The target is a protein from the Agaricales, an order of fungi, that contains a domain of the Ser-Thr-rich glycosyl-phosphatidyl-inositol-anchored membrane family.

Target sequence: MKFFATLLASSFTVATVAAQFGSALVINTPARLVEGQSALLTWSGGVAPYELSVQAGNAPGKTLEDLGKQDGTSFTWQVDIAAGTSVEFEVVDSAGSVAQSAAVTIQ

The site is a surface made mostly of strands, with loops at its edge. The binder is a nanobody (VHH), whose three variable loops are called CDR1, CDR2 and CDR3.

Starting design: DVQLQESGGGSVQAGGSLTLSCTASGLGENYNSSGWYRQAPGKERELIATIRRNGYTRYKDSVQGRFIITRDNTGDNTKSTVTLQMNRLKPEDTAVYYCNTVLSDIVDQTWGQGTRVTVSS

A model of the two together, with the target as the first chain:
């Protein structure tokens, strides 16, 4: 685990390489999204709690829907964005790490 | 088990209003969101409005500005009432309306019998 441990070394108590936790924050890309159905969004790693959002596909920083705070690592999304829209999912953990899925066009 | 009951349907003339209600019980701490769907004859069921536990709402373009979804979960977290206020109704709004409730980490959708809305010109 190289990416998170490094942050700890430079500030005061940050000792070398204290990757105290697990893996890097990763959010999975749903295989298929259909308007009007539900989809299970899943992610792993990072430090709970998380903030989850739906972003415009390939448009960094454009939030289409704020899905709010998440204590766990999954969320059932009732797909309420119109078919034909390209979306991607963003999760931010409590340590400030950010992960994004690939873009998926809603069917 | 989530138990759903839709009500409030009926016949109205174009331009009229109706209020649909969905009473849900058995929700527990796992409530995630509710949605209103409609199914016109010969068409697939379509999602037209959603409301999440955190109060966020979204609408299909065909009903945006005319329909308002609200949720009353005061007091008992095992029950809630989700309401769809339908204004400026058009003949193309004629359908059977269903509510649906989604629980956390579960993709299953529970359907009621629906409530019929007929809008005449």
């Amino acid at each position: 685990m190289k990416f998170f441990a490094t942050l700890l070394a430079s500030s005061f108590t940050v000792a070398t390489v204290a990757a105290q936790f697990g893996s890097a924050l990763v959010i999975n890309t749903p295989a298929r999204l259909v308007e009007g159905q539900s989809a299970l969004l899943t992610w792993s790693g990072g430090v709970a709690p998380y903030e989850l959002s739906v972003q415009a596909g390939n448009a960094p920083g454009k939030t289409l829907e704020d899905l709010g705070k998440q204590d766990g690592t999954s969320f059932t999304w009732q797909v309420d964005i119109a078919a034909g829209t390209s979306v991607e999912f963003e999760v931010v953990d409590s340590a400030g790490s950010v992960a994004q899925s690939a873009a998926v066009t809603i069917q | 088990d989530v138990q759903l009951q839709e009500s409030g349907g009926g016949s109205v003339q174009a331009g009229g209003s109706l209020t649909l209600s969905c009473t849900a019980s058995g929700l527990g701490e796992n409530y995630n969101s509710s949605g209103w769907y409609r199914q016109a004859p010969g068409k697939e069921r379509e999602l037209i409005a959603t409301i999440r536990r955190n109060g966020y709402t979204r609408y299909k373009d065909s009903v945006q500005g005319r329909f308002i979804i609200t949720r009353d979960n005061t007091g008992d977290n095992t029950k809630s009432t989700v309401t769809l206020q339908m204004n400026r109704l058009k003949p193309e709004d004629t359908a059977v309306y269903y509510c649906n409730t989604v629980l956390s980490d579960i993709v299953d959708q529970t359907w009621g019998q629906g409530t019929r809305v007929t809008v005449s010109s």

Residues are numbered sequentially along each chain, not by an antibody scheme. All structures and outcomes here are computed predictions, untested by experiment.

At the start, the binder's CDR1 and CDR3 meet the target strand running from Ser74 to Gln78. CDR2 faces the target's acidic Glu65 and Asp80, while the framework reaches target Glu35 and Gly36. Each trial makes one or two swaps in the current lead, the best binder so far, and is compared with it.

Trial 1 puts phenylalanine in place of Gly35, a CDR1 residue that only grazes target Gln78. The variant comes out far behind in the prediction. It can no longer be placed reliably on the target, which suggests there is no room for a ring where glycine had no side chain.

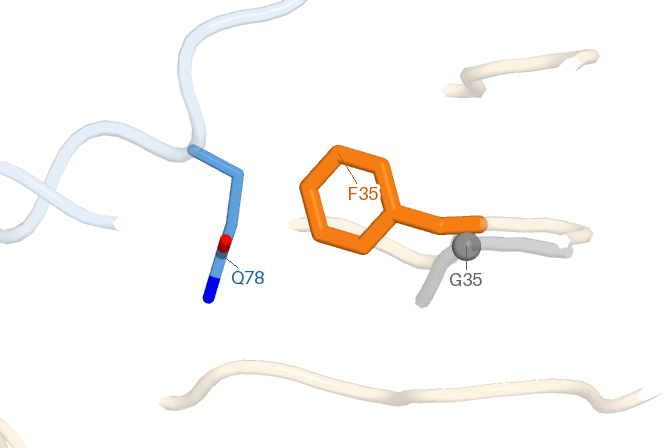
Phenylalanine in place of Gly35 near target Gln78, with the old residue gray, the new one orange and the target's residues blue. Each close-up shows one of several predicted models, with close polar atoms joined by dashes; the discussion ignores those that don't recur across predictions.

Trial 2 puts asparagine in place of Ile106 in CDR3, whose backbone hydrogen-bonds to target Thr76. The two designs come out about level, and the current lead stays. The bond persists, and binder Val107 gains contact with target Ala39. A backbone interaction probably depends little on which side chain is attached.

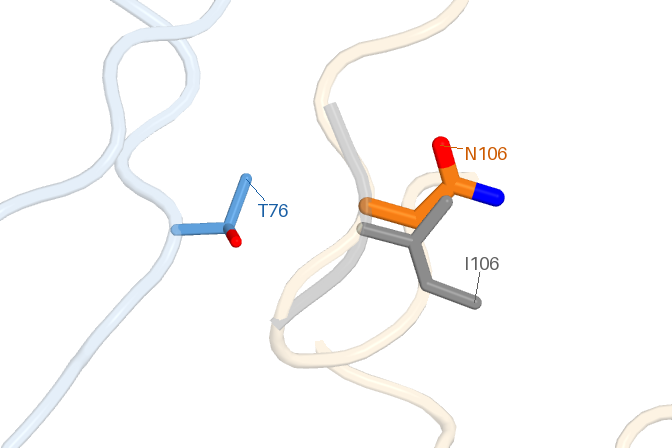
Asparagine in place of Ile106, beside target Thr76.

Trial 3 combines threonine in place of Ser34 in CDR1 with methionine in place of Gln109 in CDR3. Both old residues brush target Gln78, and Gln109 also skims target Gly36, Gln37 and Ser38. The pair comes out ahead in the prediction and becomes the current lead. Both positions remain marginal contacts, but the backbone of binder Asn100 gains a hydrogen bond to Gln78. A subtle settling of the interface may be responsible, though neither swap can be credited alone.

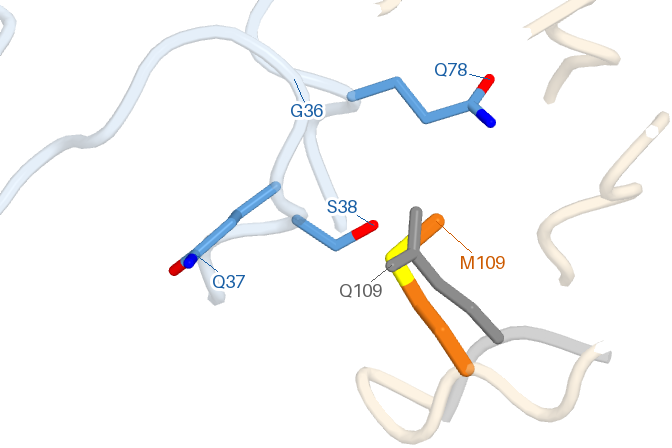
Methionine in place of Gln109, with target Gly36, Gln37, Ser38 and Gln78.

Trial 4 tests histidine in place of Asn32 in CDR1, which rests against target Phe75 and hydrogen-bonds to the backbone of target Thr76. The prediction puts it far behind. No dependable binding arrangement emerges, perhaps because the ring is too bulky so near the strand.

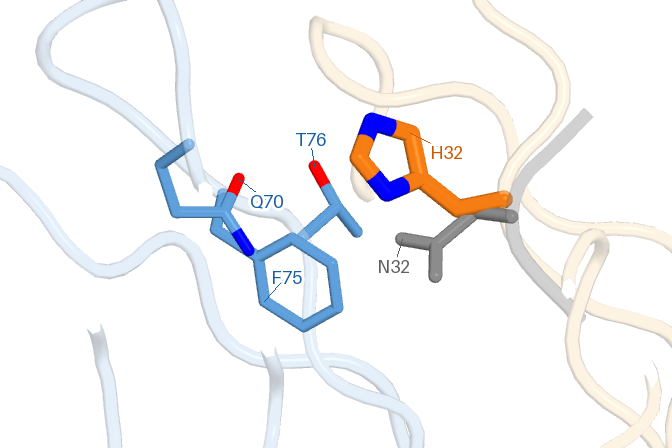
Histidine in place of Asn32, with target Gln70, Phe75 and Thr76.

Trial 5 has leucine in place of Met109, which lightly touches target Gly36 through Ser38, and Gln78. This design comes out behind. Leucine grazes only Ser38, and backbone bonding to target Thr76 shifts from binder Asp105 to Ser104. The longer, unbranched methionine may follow this surface better.

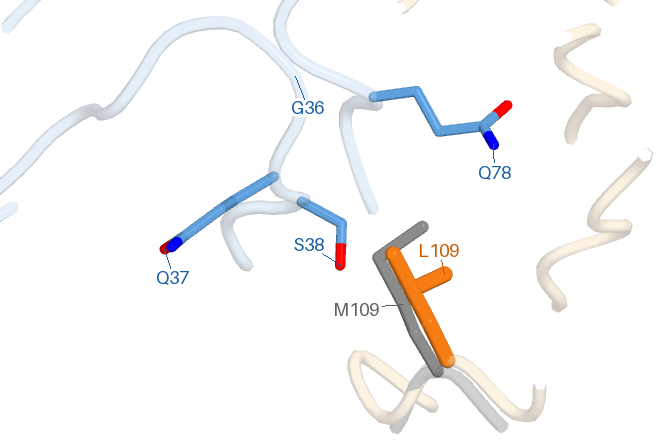
Leucine in place of Met109, near target Gly36, Gln37, Ser38 and Gln78.

Trial 6 puts alanine in place of Ser33 in CDR1 and histidine in place of Arg52 in CDR2. The serine hydrogen-bonds to target Gln78; the arginine forms salt bridges with target Glu65 and Asp80 and lies against Leu67. The result falls far behind in the prediction, with no credible complex. Either swap could be costly, since alanine lacks a hydroxyl and histidine is shorter than arginine and mostly uncharged.

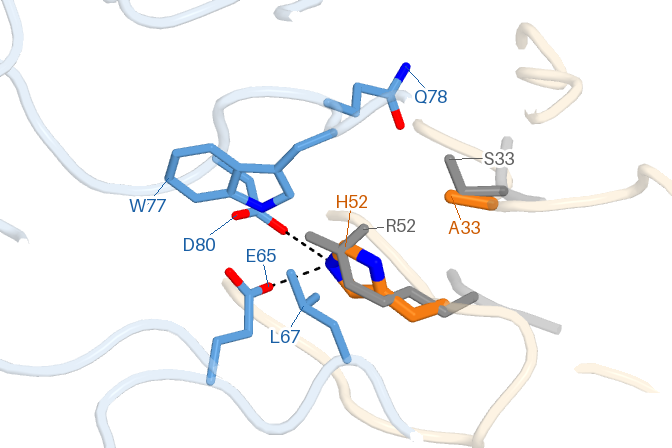
Alanine in place of Ser33 and histidine in place of Arg52, with target Glu65, Leu67, Gln78 and Asp80.

Trial 7 pairs aspartate in place of Asn32 with tyrosine in place of Asp105 in CDR3. Asn32 contacts target Phe75 and the Thr76 backbone, while Asp105 hydrogen-bonds to target Ser74 and, through its own backbone, to Thr76. The pair comes out far behind. Asp32 keeps only the Phe75 contact, and Tyr105 trades the Ser74 bond for packing, although binder Arg58 gains a salt bridge to target Asp80. Lost polar contacts or the relocated negative charge may be to blame.

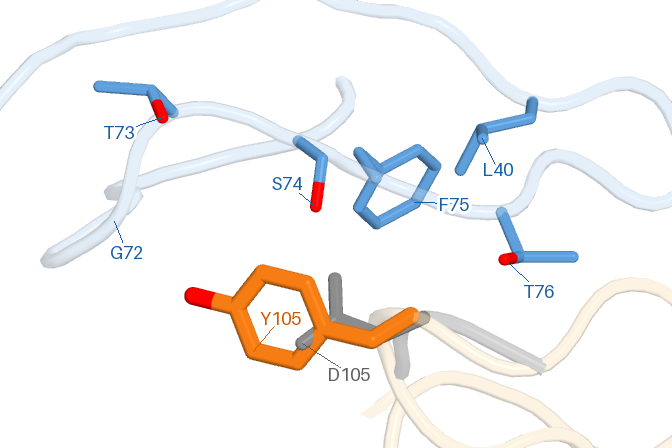
Tyrosine in place of Asp105, with target Leu40 and Gly72 through Thr76.

Trial 8 puts threonine in place of Asn32, the neighbor of target Phe75 and Thr76. It comes out ahead in the prediction and is carried forward. Threonine keeps the Phe75 contact without the Thr76 bond. Binder Thr50 now presses against target Gln78, and binder Val107 against target Ala39. Meanwhile the binder loses Arg52's salt bridge to Asp80 and the backbone bonds from Asn100 and Ile106. Better packing around a compact residue may outweigh those losses.

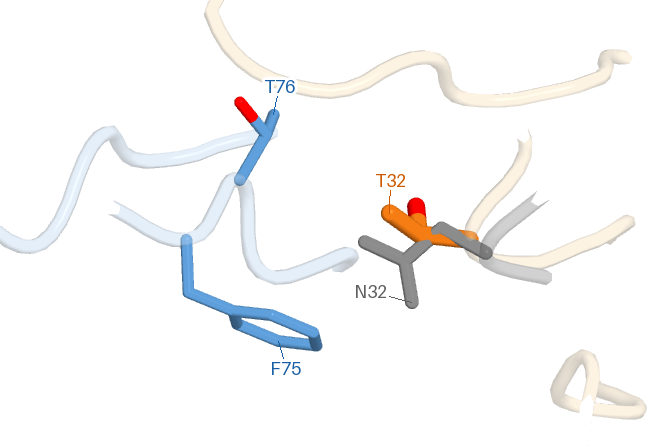
Threonine in place of Asn32, beside target Phe75 and Thr76.

Trial 9 changes CDR2, with tyrosine in place of Arg52 and glutamine in place of Tyr56. Arg52 now pairs with target Glu65, touches Leu67 and bonds to the Asp66 backbone; Tyr56 just reaches target Leu64. This variant lands far behind, its position on the target uncertain. Removing a positive charge from an acidic patch is a plausible cause, though the other swap may contribute.

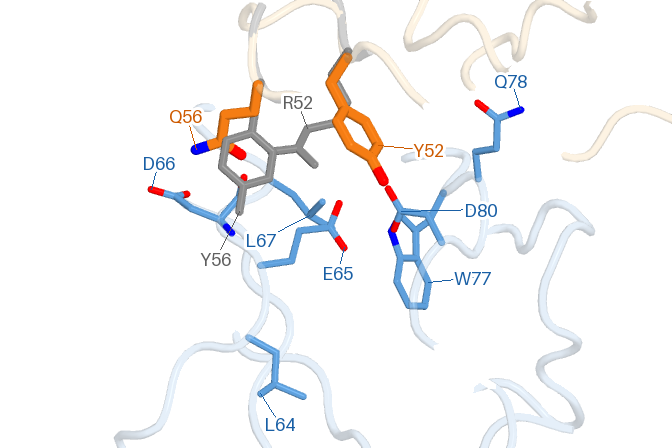
Tyrosine in place of Arg52 and glutamine in place of Tyr56, overlaid on the earlier design's pose near target Leu64 through Leu67.

Trial 10 tests alanine in place of Ser33 by itself, at the residue that hydrogen-bonds to target Gln78. In the prediction it comes out far behind. No reliable complex forms, and because only a hydroxyl has been removed, that bond looks important for seating CDR1.

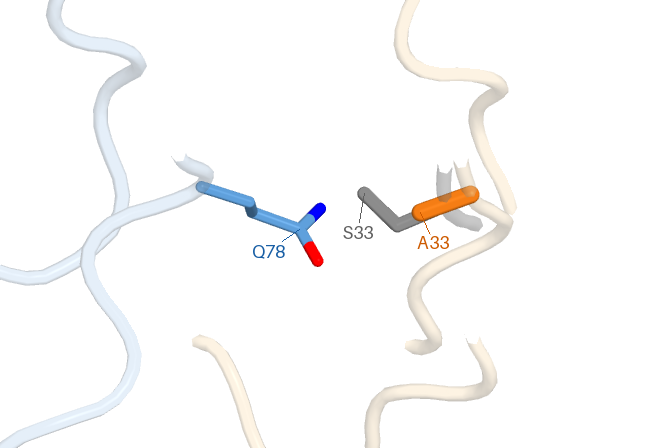
Alanine in place of Ser33, beside target Gln78.

Trial 11 puts lysine in place of Ser33 and isoleucine in place of Thr50 in CDR2. Both old residues contact target Gln78, and Thr50 also touches and hydrogen-bonds to target Asp80. The design ends up far behind, without a convincing fit. Each swap replaces a small hydroxyl residue with a larger one, probably costing hydrogen bonds while adding crowding.

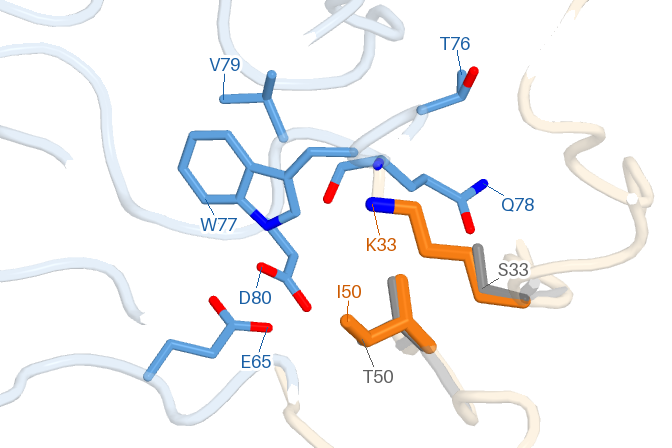
Lysine in place of Ser33 and isoleucine in place of Thr50, overlaid on the earlier design's pose near target Gln78 and Asp80.

Trial 12 brings aspartate in place of Asn54 in CDR2 and arginine in place of Ser104 in CDR3. Asn54 has no consistent target contact, and Ser104 only brushes target Thr76. The pair comes out ahead in the prediction and becomes the current lead. Asp54 still has no lasting contact, and Arg104 merely skims target Ser74 and Thr76. Binder Tyr56 takes over from Arg58 in packing against target Glu65. These small shifts do not explain the gain.

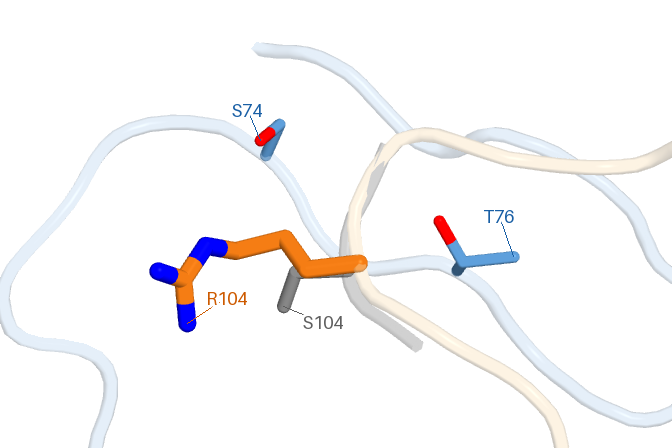
Arginine in place of Ser104, near target Ser74 and Thr76.

Trial 13 puts tyrosine in place of Ser33, a hydrogen-bond partner of target Gln78, and leucine in place of Val102, a CDR3 residue lying against target Thr76 and Gln78. The prediction places this design behind. Tyr33 spreads over target Phe75, Trp77 and Gln78, and Leu102 meets Ser38 and Gln78, but binder Thr32, Thr50 and Arg52 each lose packing. The larger side chains seem to make new contacts at their neighbors' expense.

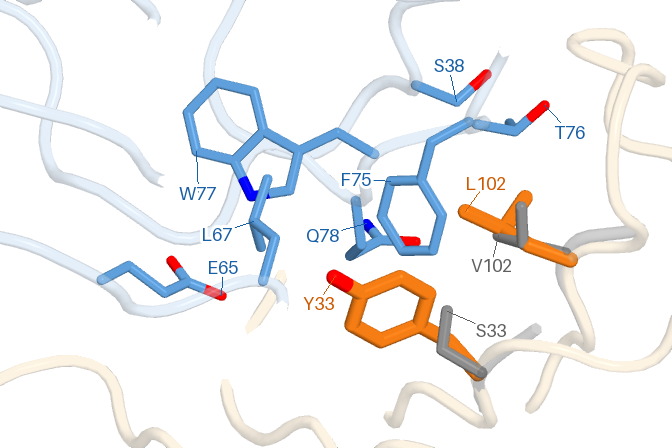
Tyrosine in place of Ser33 and leucine in place of Val102, with target Ser38 and Phe75 through Gln78.

Trial 14 has alanine in place of Thr50 and glutamate in place of Arg52. The threonine contacts target Gln78 and Asp80, and the arginine target Glu65, Asp66 and Leu67. The variant comes out far behind and cannot be placed with confidence. Glutamate is likely repelled by the acidic patch, and alanine cannot supply threonine's hydrogen bond.

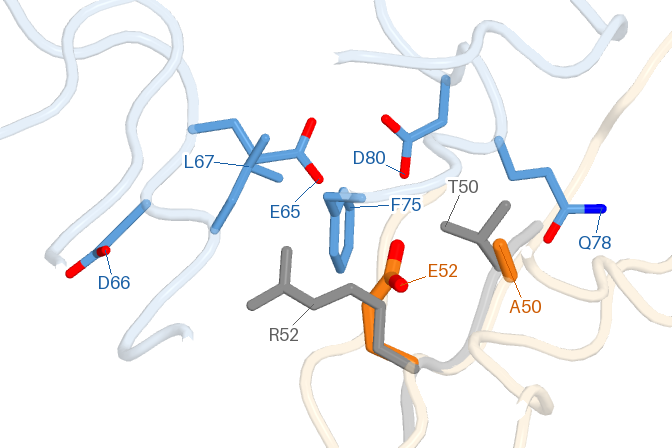
Alanine in place of Thr50 and glutamate in place of Arg52, overlaid on the earlier design's pose near target Glu65, Gln78 and Asp80.

Trial 15 puts alanine in place of Gly35, which lies just within reach of target Gln78. It trails far behind in the prediction. Despite some new contacts elsewhere, binder Ser33 loses its bond to Gln78, Thr50 its packing there, and framework Tyr37 its bond to the backbone of target Gly36. Together with the phenylalanine result, this suggests that even a methyl group disturbs the fit.

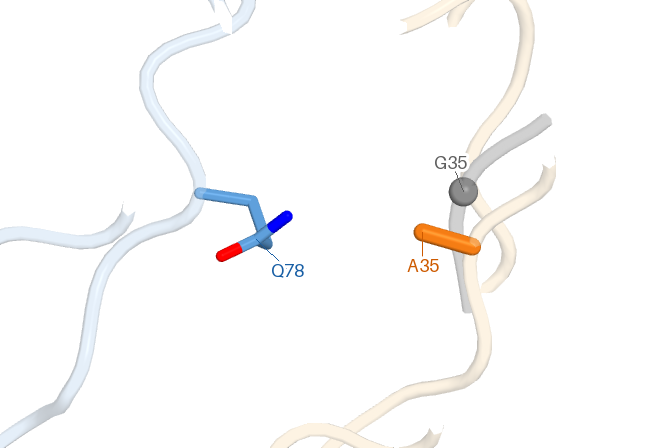
Alanine in place of Gly35, beside target Gln78.

Trial 16 combines glutamate in place of Val102 with phenylalanine in place of Asp105. The valine sits against target Thr76 and Gln78, and the aspartate bonds to target Ser74 and Thr76. The combination comes out far behind, with no well-defined complex. Burying a charge at position 102, losing the Ser74 bond, or both could account for it.

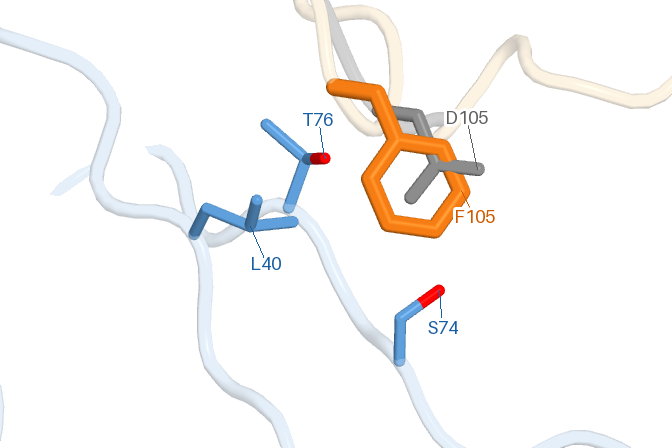
Phenylalanine in place of Asp105, overlaid on the earlier design's pose near target Leu40, Ser74 and Thr76.

Trial 17 tests methionine in place of Arg58 in CDR2, which lies along target Asp80 and hydrogen-bonds to the backbones of target Leu64 and Asp80. The prediction leaves it far behind. Methionine keeps the packing but makes neither bond, so arginine's charged, hydrogen-donating tip appears to be what matters.

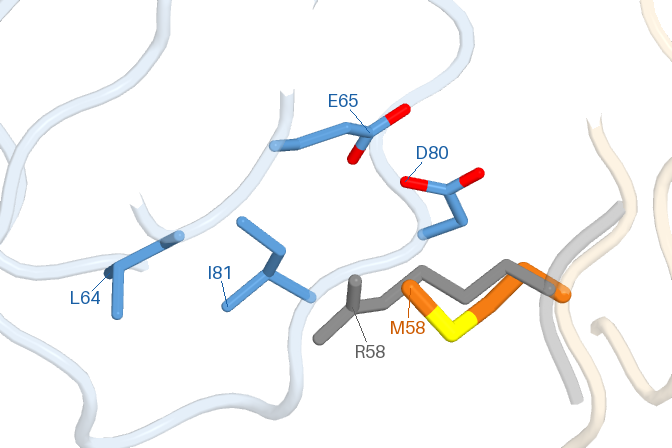
Methionine in place of Arg58, with target Leu64, Glu65, Asp80 and Ile81.

Trial 18 puts glutamine in place of Arg58, the same link between the target's Leu64 and Asp80 backbones. This too comes out far behind, and its placement is unreliable. Glutamine can donate hydrogen bonds, but presumably lacks the necessary reach or charge.

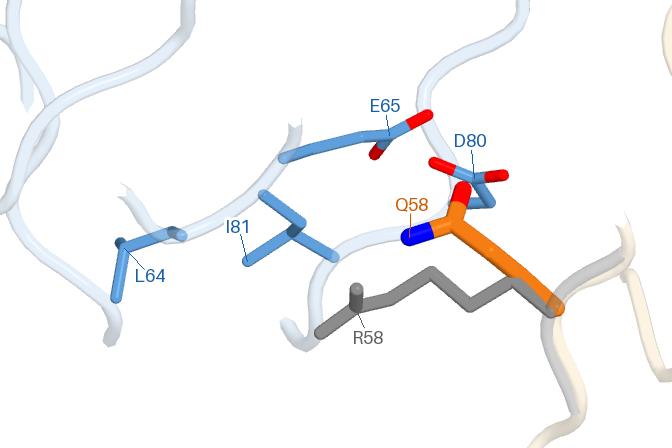
Glutamine in place of Arg58, overlaid on the earlier design's pose near target Leu64 and Asp80.

Trial 19 puts isoleucine in place of Thr32, which rests on target Phe75, and threonine in place of Arg53, a CDR2 residue without a regular target contact. The pair comes out far behind in the prediction, with no trustworthy arrangement. Isoleucine may be too large or too nonpolar, or Arg53 may matter indirectly.

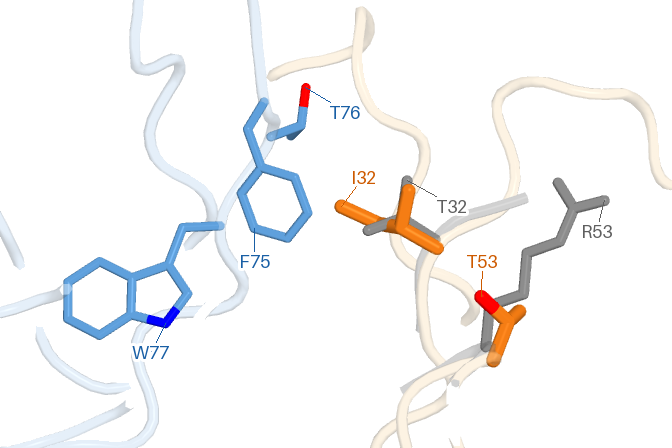
Isoleucine in place of Thr32 and threonine in place of Arg53, overlaid on the earlier design's pose near target Phe75, Thr76 and Trp77.

The best design overall is that of trial 12, which comes out far ahead of the start in the prediction and has a confidently modelled interface. It carries Thr34 and Met109 from trial 3, Thr32 from trial 8, and Asp54 and Arg104 from trial 12.

Final design: DVQLQESGGGSVQAGGSLTLSCTASGLGENYTSTGWYRQAPGKERELIATIRRDGYTRYKDSVQGRFIITRDNTGDNTKSTVTLQMNRLKPEDTAVYYCNTVLRDIVDMTWGQGTRVTVSS

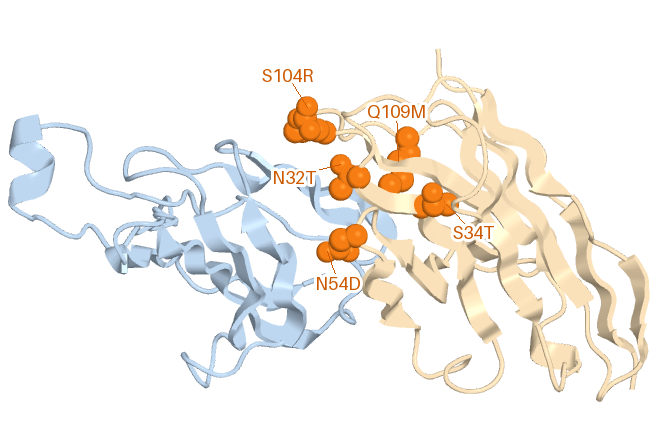
The whole final complex, with the target pale blue, the binder pale orange and the side chains that differ from the start as orange spheres.

The predictions favor a binder that fits closely around target Gln78, with serine at binder position 33, glycine at 35, and Tyr37, Thr50 and Val102 alongside. Against target Phe75, they prefer a compact threonine at 32. At the acidic patch of target Glu65 and Asp80, they favor arginine at 58 and probably at 52, with the Thr50 hydroxyl bonding to Asp80. Binder Asp105 supplies a polar partner for target Ser74, although positions 50, 52, 102 and 105 were changed only in paired swaps. At the rim, methionine is preferred to leucine at 109, while 106, which binds through its backbone, accepts isoleucine or asparagine.

The predictions disfavor added bulk at 35, histidine at 32, and loss of the Ser33 hydroxyl or the Arg58 tip. With less certainty, they also argue against removing the positive charge at 52, enlarging or charging 102, and placing an aromatic ring at 105.